# Nanobody mutations against a Rhizopogon lectin domain

The target is a ricin B lectin domain-containing protein from the fungus Rhizopogon. Its site is mostly loops, with some strand residues, and mixes acidic side chains with hydrophobic patches. All structures and outcomes here are computed predictions, not experimental measurements.

Target sequence: MSAFPSSGVYAIKFVKLGCYAAIPKGENILEGLYRTMEPVAIKWELKYVDESTDERVCTLTDIDSEDCLGVASVQSNMPVQRMSPTQEWKLKRTDEGFAIYQVANDITYAWSLSQAGEPVLISESMPLQSWAFE

Starting nanobody: QVQLVESGGGLVQPGGSLRLSCAASGITISDNTVGWYRQAPGKQRELVARSANANFPLYADSVKGRFTISRDNDKSTVYLQMNSLKPEDTAVYYCNIRMFFEEEQRQEDSWGQGTQVTVSS

The two are predicted to dock like this:
């Protein structure tokens, strides 16, 4: 069972495929990419808002641009992207890492990636996918 | 040797339409991410449209509802249908194919040489 990451700067890995949540230079949408020498936003500052429960609440911010990650609306198949104003994310332990999600109308919408090269979407599908903070 | 050749650009009046084609050789496009990018003079190249295997096309906000990416796998060709063109759409348009190699944990981009689109009265 993994301990929750401390507040800090991380690459966020999709455990199933080993690719990372990243935004290519000049774009706004979070995608699954393998490590590359090309310029991408791939380091995210995790800051907790509430550490008192197992469903930790945090923000995720691009360390270079200071833009936060969020969604235009909380519904299935919305891409995670650079957003303003800042949005909160919840973390929940999974067997192999953490789920990253928001809740609307009592429905959990968690980060979901189907394959490398696709957008990271939020989805109500189960089971929750695992992400690792490295 | 992957080669991508764009065509279909040209001069068009505002409100007009163009269809760009990207002929790919040396690669099967059905399993790869395909995309269109554009670069106006003095600007950085920007994403216009991208489509991965999951049939979830992604569009830049400035072109949503006006542009449509598609592909014909039998012809190894990627298309960009551009409707309701605006002067702001003037740029060189580039085709991109991104290949993902899961076992090697890497991706590789191939780019075309570009086709000019000019939207002017």
């Amino acid at each position: 069972m993994s301990a929750f990451p401390s507040s800090g700067v991380y690459a966020i890995k999709f455990v199933k495929l080993g690719c990372y949540a990243a935004i290519p230079k000049g774009e706004n949408i979070l995608e699954g990419l393998y490590r590359t020498m090309e310029p991408v936003a791939i380091k995210w500052e995790l800051k907790y808002v509430d550490e008192s429960t197992d469903e930790r609440v945090c923000t995720l911010t691009d360390i270079d641009s200071e833009d936060c990650l969020g969604v235009a609306s909380v519904q299935s198949n919305m891409p995670v992207q650079r957003m303003s104003p800042t949005q909160e994310w919840k973390l929940k332990r999974t067997d192999e890492g953490f789920a990253i999600y928001q809740v609307a109308n009592d429905i959990t919408y968690a980060w979901s990636l189907s394959q490398a090269g696709e957008p990271v979407l939020i989805s109500e599908s189960m089971p929750l996918q695992s992400w690792a903070f490295e | 040797q992957v080669q991508l050749v764009e065509s279909g650009g040209g001069l068009v009046q505002p409100g007009g339409s163009l269809r760009l084609s990207c002929a790919a050789s040396g690669i099967t496009i059905s399993d790869n991410t395909v995309g269109w990018y554009r670069q106006a003079p003095g600007k950085q190249r920007e994403l216009v449209a991208r489509s991965a295997n999951a049939n979830f096309p992604l569009y830049a906000d400035s072109v949503k509802g006006r542009f449509t990416i598609s592909r014909d796998n039998d012809k190894s060709t990627v298309y960009l249908q551009m409707n309701s063109l605006k002067p702001e759409d003037t740029a060189v348009y580039y085709c991109n194919i991104r290949m993902f190699f899961e076992e090697e944990q890497r991706q590789e981009d191939s780019w075309g040489q570009g086709t000019q689109v000019t939207v002017s009265s």

Numbering is sequential along each chain, not an antibody scheme. Initially, the binder's R50 (CDR2) forms salt bridges with target E27 and E31, and its R98 (CDR3) also pairs with E31. Binder F100, Q105 and Q107, all in CDR3, gather around target Y34. Every mutation is made in the binder, and each design is built on and compared with the best so far, called the template.

## Design 1

Q: What happens with N53Y in CDR2 and Q107L in CDR3?

A: The design underperforms greatly in silico. N53 only grazes target Q115 and E118, whereas Q107 rests against target L33 and Y34 and hydrogen-bonds to the Y34 backbone. Leucine's side chain cannot make that bond, and tyrosine adds bulk, but the variant has no reliable pose and either could be responsible.

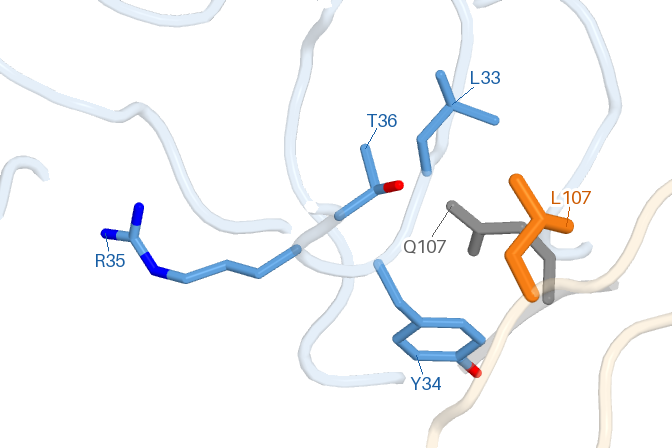
Q107L is laid onto the starting pose near target L33 and Y34, with the old side chain gray, the new one orange and target residues blue. Each close-up shows one of several predicted models, with close polar atoms joined by dashes; the text counts only contacts that most of the models share.

## Design 2

Q: How do R50Y and Q107T fare together?

A: Predicted affinity is lower. Y50 hydrogen-bonds to target E31 and lies against P119, but gives up arginine's salt bridges. T107 keeps the bond to the target's Y34 backbone and touches M37 instead of L33. Losing a positive charge beside glutamates is a plausible cost, though neither mutation is isolated.

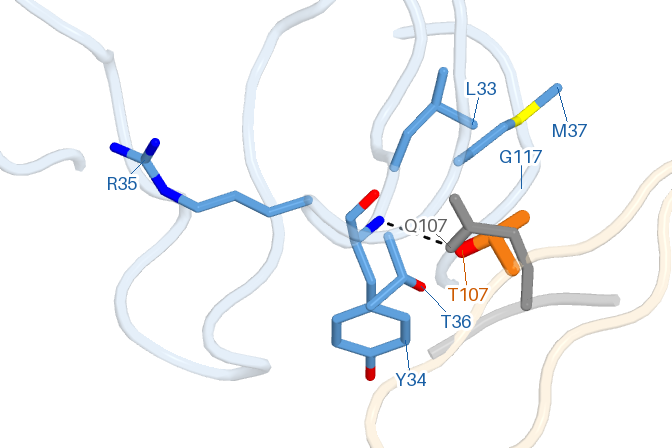
Q107T is shown near target L33, Y34 and M37.

## Design 3

Q: What does N53A do?

A: It outperforms the template in silico and is carried forward. Where asparagine merely brushes target Q115 and E118, A53 hydrogen-bonds to E118 through its backbone. Binder F56 gains contact with target P79 and P119, and R98 pairs with target E38, although framework Y37 loses its bond to target E27. The smaller side chain may let CDR2 settle closer.

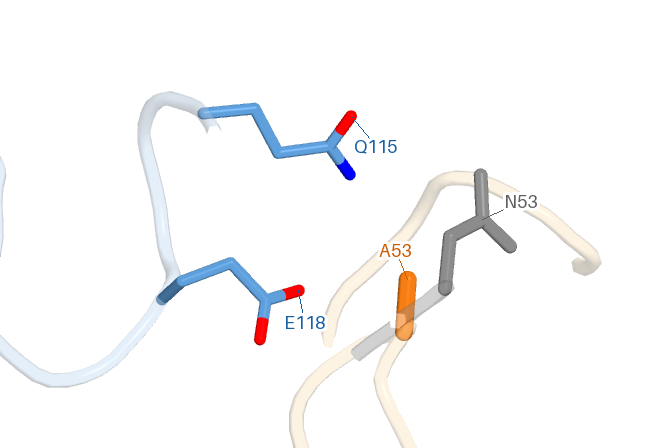
N53A is shown beside target Q115 and E118.

## Design 4

Q: What follows from R98Y and R106I, both in CDR3?

A: Predicted affinity is much lower. R98 has a salt bridge with target E38, while R106 hardly reaches target Y34. No dependable pose emerges for the variant. Removing two positive charges near an acidic site may be the cause, but their shares are unknown.

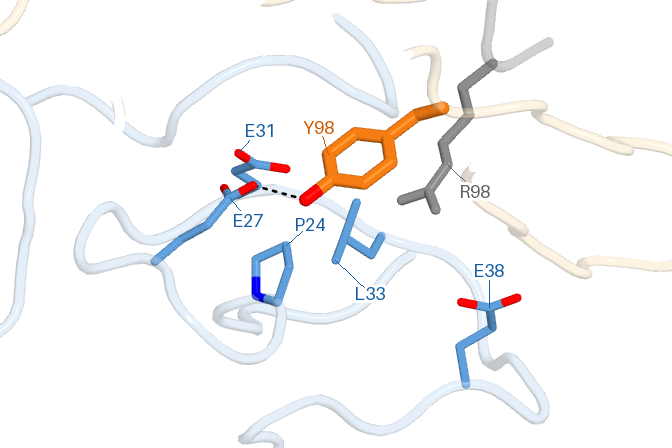
R98Y is shown among target E27, E31 and E38.

## Design 5

Q: What does Q107L do alone?

A: It underperforms by a wide margin in silico. The template's glutamine lies against target Y34 and bonds to its backbone; with leucine, the complex cannot be placed with confidence. This mutation is damaging by itself, probably because the position needs a hydrogen-bonding side chain.

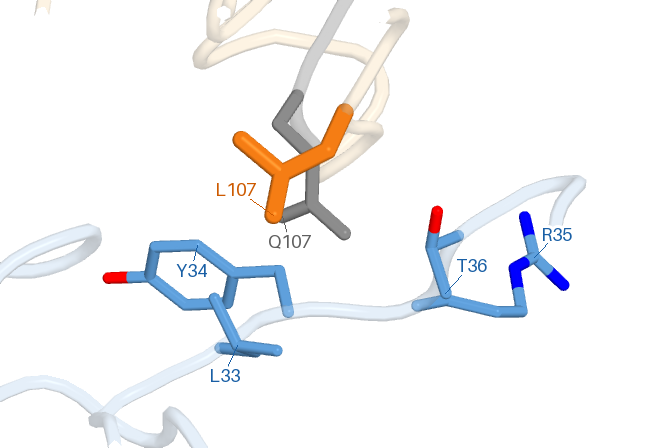
Q107L is shown near target L33, Y34 and T36.

## Design 6

Q: How does Q105L in CDR3 compare with the template?

A: Predicted affinity is lower. Leucine preserves the contact with target Y34 but loses glutamine's hydrogen bond to the backbone of target L17. That bond may contribute something in this template.

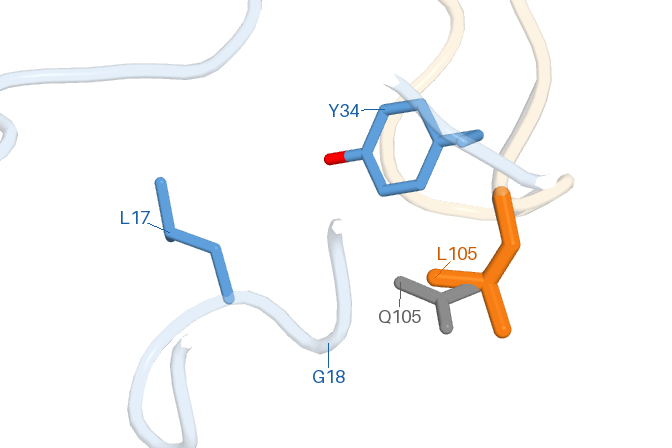
Q105L is shown with target L17, G18 and Y34.

## Design 7

Q: What about Q105N?

A: This design also underperforms in silico. Asparagine still touches target Y34 but misses the L17 backbone, presumably because its amide has a shorter reach. Binder Y37 regains its bond to target E27, which evidently does not compensate.

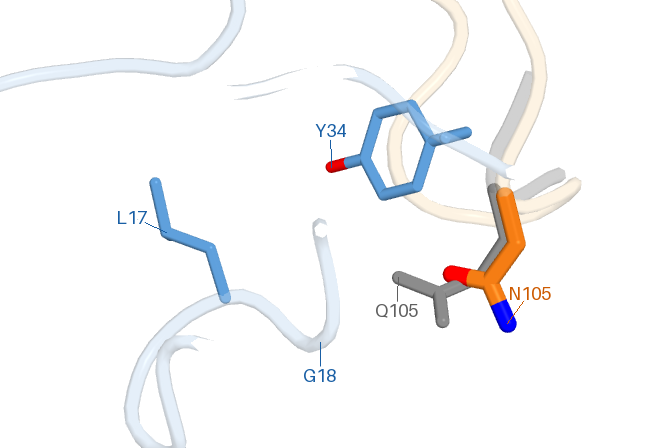
Q105N is shown with target L17, G18 and Y34.

## Design 8

Q: What is the effect of A54S in CDR2?

A: Predicted affinity is higher, and this becomes the template. A54 already bonds to target E118 through its backbone. Serine keeps that bond and adds one from its side chain. A small hydroxyl suits a carboxylate, which likely explains the gain.

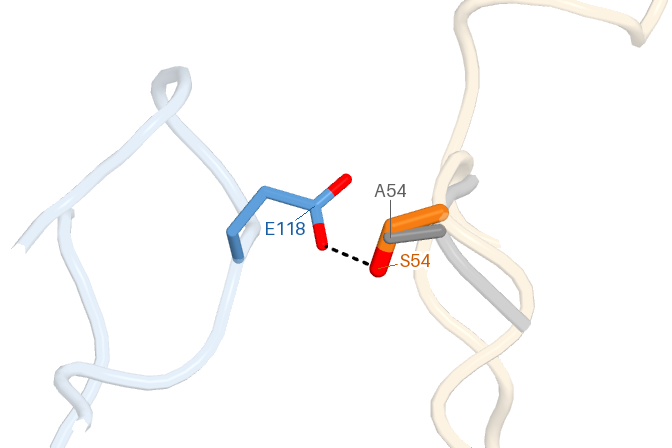
A54S is shown beside target E118.

## Design 9

Q: What happens when S54A accompanies R98K?

A: The pair underperforms in silico. A54 gives up the hydroxyl bond to target E118. K98, though still positive, loses the salt bridge to target E38 and only skims L33, perhaps lacking arginine's reach. Since S54A undoes a gain, lysine's own cost is uncertain.

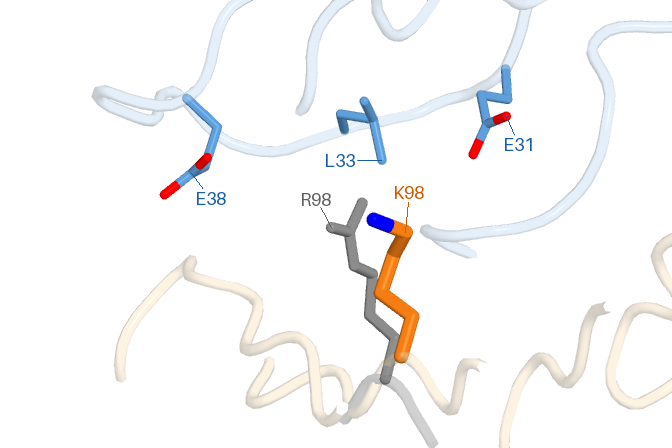
R98K is shown near target E31, L33 and E38.

## Design 10

Q: And S54A with Q107E?

A: Predicted affinity is far lower. The hydroxyl bond to target E118 disappears again. E107 is still modelled bonding to the target's Y34 backbone, and touches T36 instead of L33. These contacts hardly explain so large a drop; negative charge near an acidic surface may add to the cost of losing serine.

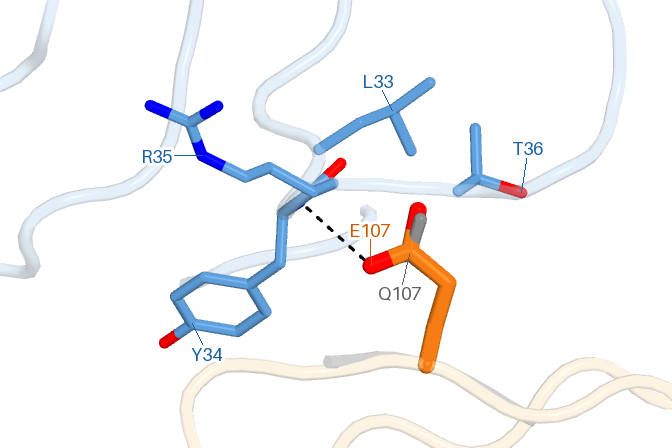
Q107E is shown near target L33, Y34 and T36.

## Design 11

Q: How does S54D fare with E102L in CDR3?

A: In silico, it underperforms severely. D54 has no lasting target contact, binder A53 loses its bond to target E118, and F56 leaves target P79 and P119. L102 settles against target Y34, which E102 only grazes. Repulsion between D54 and E118 is the likely problem, though the mutations are not separated.

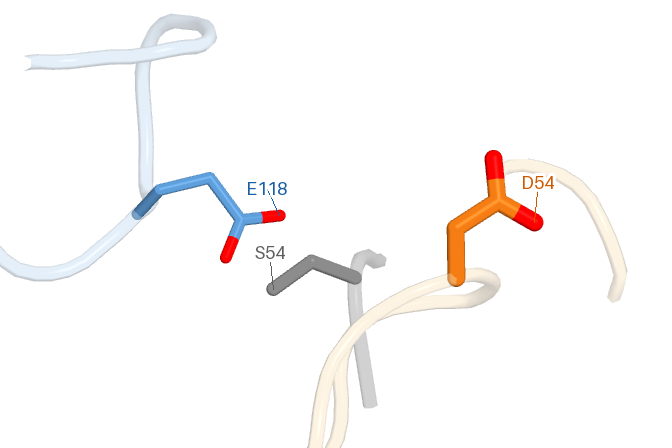
S54D is shown with target E118.

## Design 12

Q: What does Q105L do in the template carrying S54?

A: Predicted affinity is about unchanged, so the template stays. As in design 6, leucine keeps the contact with target Y34 and loses the bond to L17. The contacts do not explain the differing outcomes, but that bond appears not to be essential.

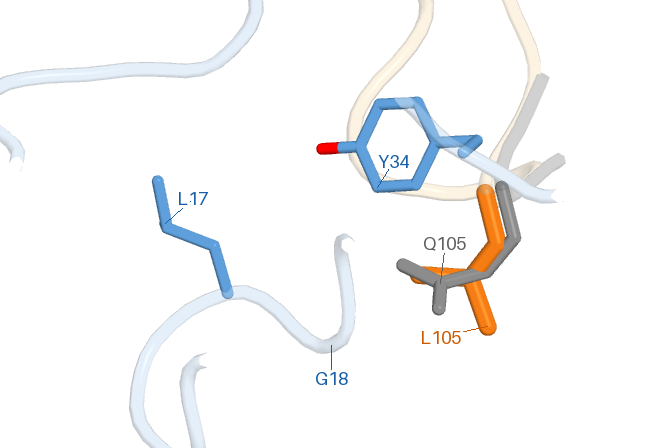
Q105L is shown beside target L17, G18 and Y34.

## Design 13

Q: What comes of T33I in CDR1 with F100A in CDR3?

A: Predicted affinity falls sharply. I33 trades threonine's bond to the target's G117 backbone for packing against G117 and E118. The F100 ring covers target L33, Y34, A116 and G117, whereas alanine scarcely reaches A116. The pose shifts, and binder A53 and S54 lose their bonds to E118. Either the emptied hydrophobic patch or the lost threonine bond could unseat the binder.

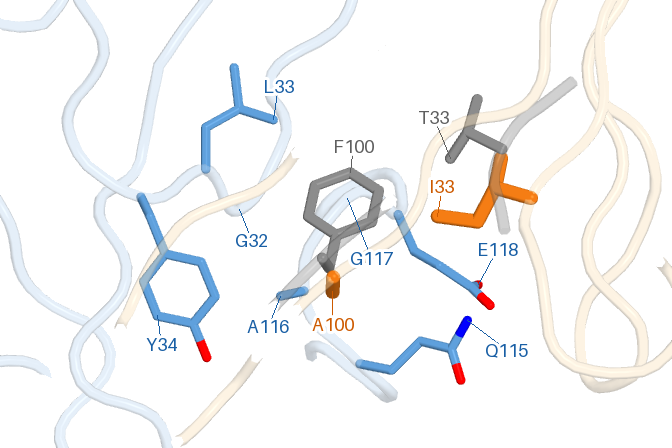
F100A and T33I are shown near target L33, Y34, A116, G117 and E118.

## Design 14

Q: How do Q105K and R106Y compare with the template?

A: They perform about the same in silico and are not kept. Lysine, long and able to donate hydrogen bonds, reproduces glutamine's contacts with target L17 and Y34. Y106, like arginine, is only marginally in touch with Y34. Similar contacts fit the similar outcome.

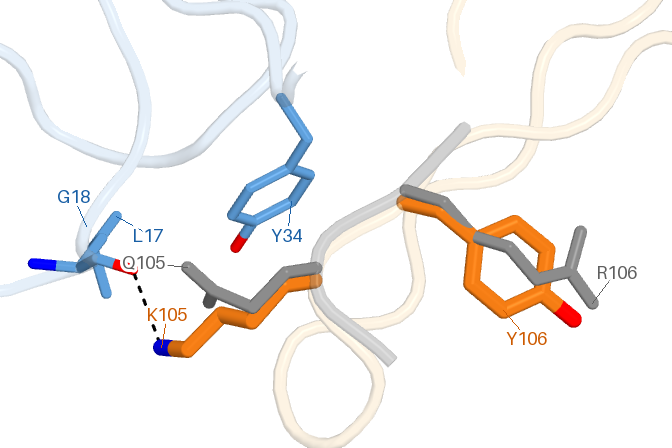
Q105K and R106Y are shown near target L17, G18 and Y34.

## Design 15

Q: What results from A52F in CDR2 with E102V?

A: The design outperforms the template in silico and replaces it. A52 touches only target E118, while the phenylalanine ring spreads across E31, E118 and P119. V102, like glutamate, makes only glancing contact with target L17 and Y34. Broader packing and the removal of a negative charge could both help, so neither gets sole credit.

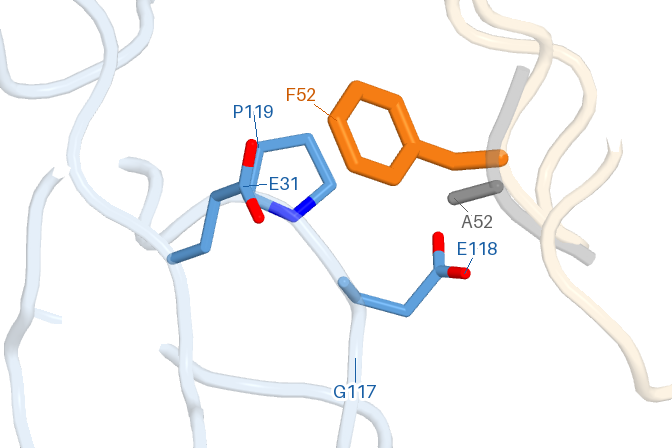
A52F is shown against target E31, E118 and P119.

## What this target wants

Design 15 is the best overall, carrying A52F, N53A, A54S and E102V. Its interface is modelled with confidence, and its predicted affinity is far higher than the starting nanobody's.

Final nanobody: QVQLVESGGGLVQPGGSLRLSCAASGITISDNTVGWYRQAPGKQRELVARSFASNFPLYADSVKGRFTISRDNDKSTVYLQMNSLKPEDTAVYYCNIRMFFVEEQRQEDSWGQGTQVTVSS

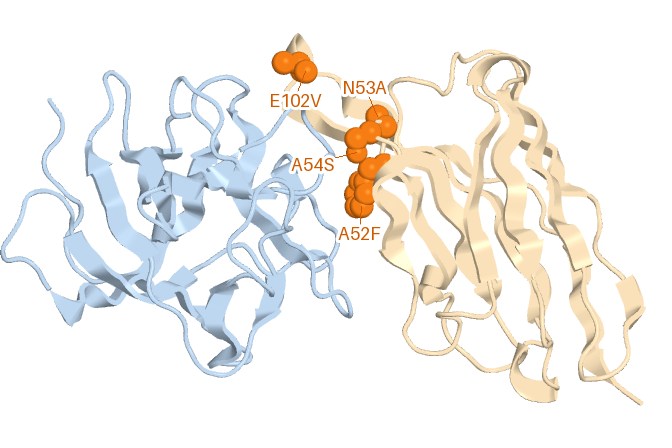
The final complex has the target in pale blue, the binder in pale orange and side chains that differ from the start as orange spheres.

In CDR2, the predictions favor a small residue at binder position 53 and serine at 54, both bonding to target E118. The best design also has aromatic rings at 52 and 56 against target P119, and R50 paired with target E27 and E31.

In CDR3, they favor keeping R98 opposite target E38, F100 on the patch around L33 and Y34, and neutral, polar Q107 at the Y34 backbone. The evidence for R50, F52, R98 and F100 comes only from paired mutations. Position 105 is more tolerant, though no replacement improves on glutamine.

The predictions argue against leucine at 107 and, less directly, against acidic residues at 54 or 107, shrinking F100, or removing the arginines that meet the target's glutamates. Binder D109 remains close to the like-charged target E38, a possible weakness that is untested.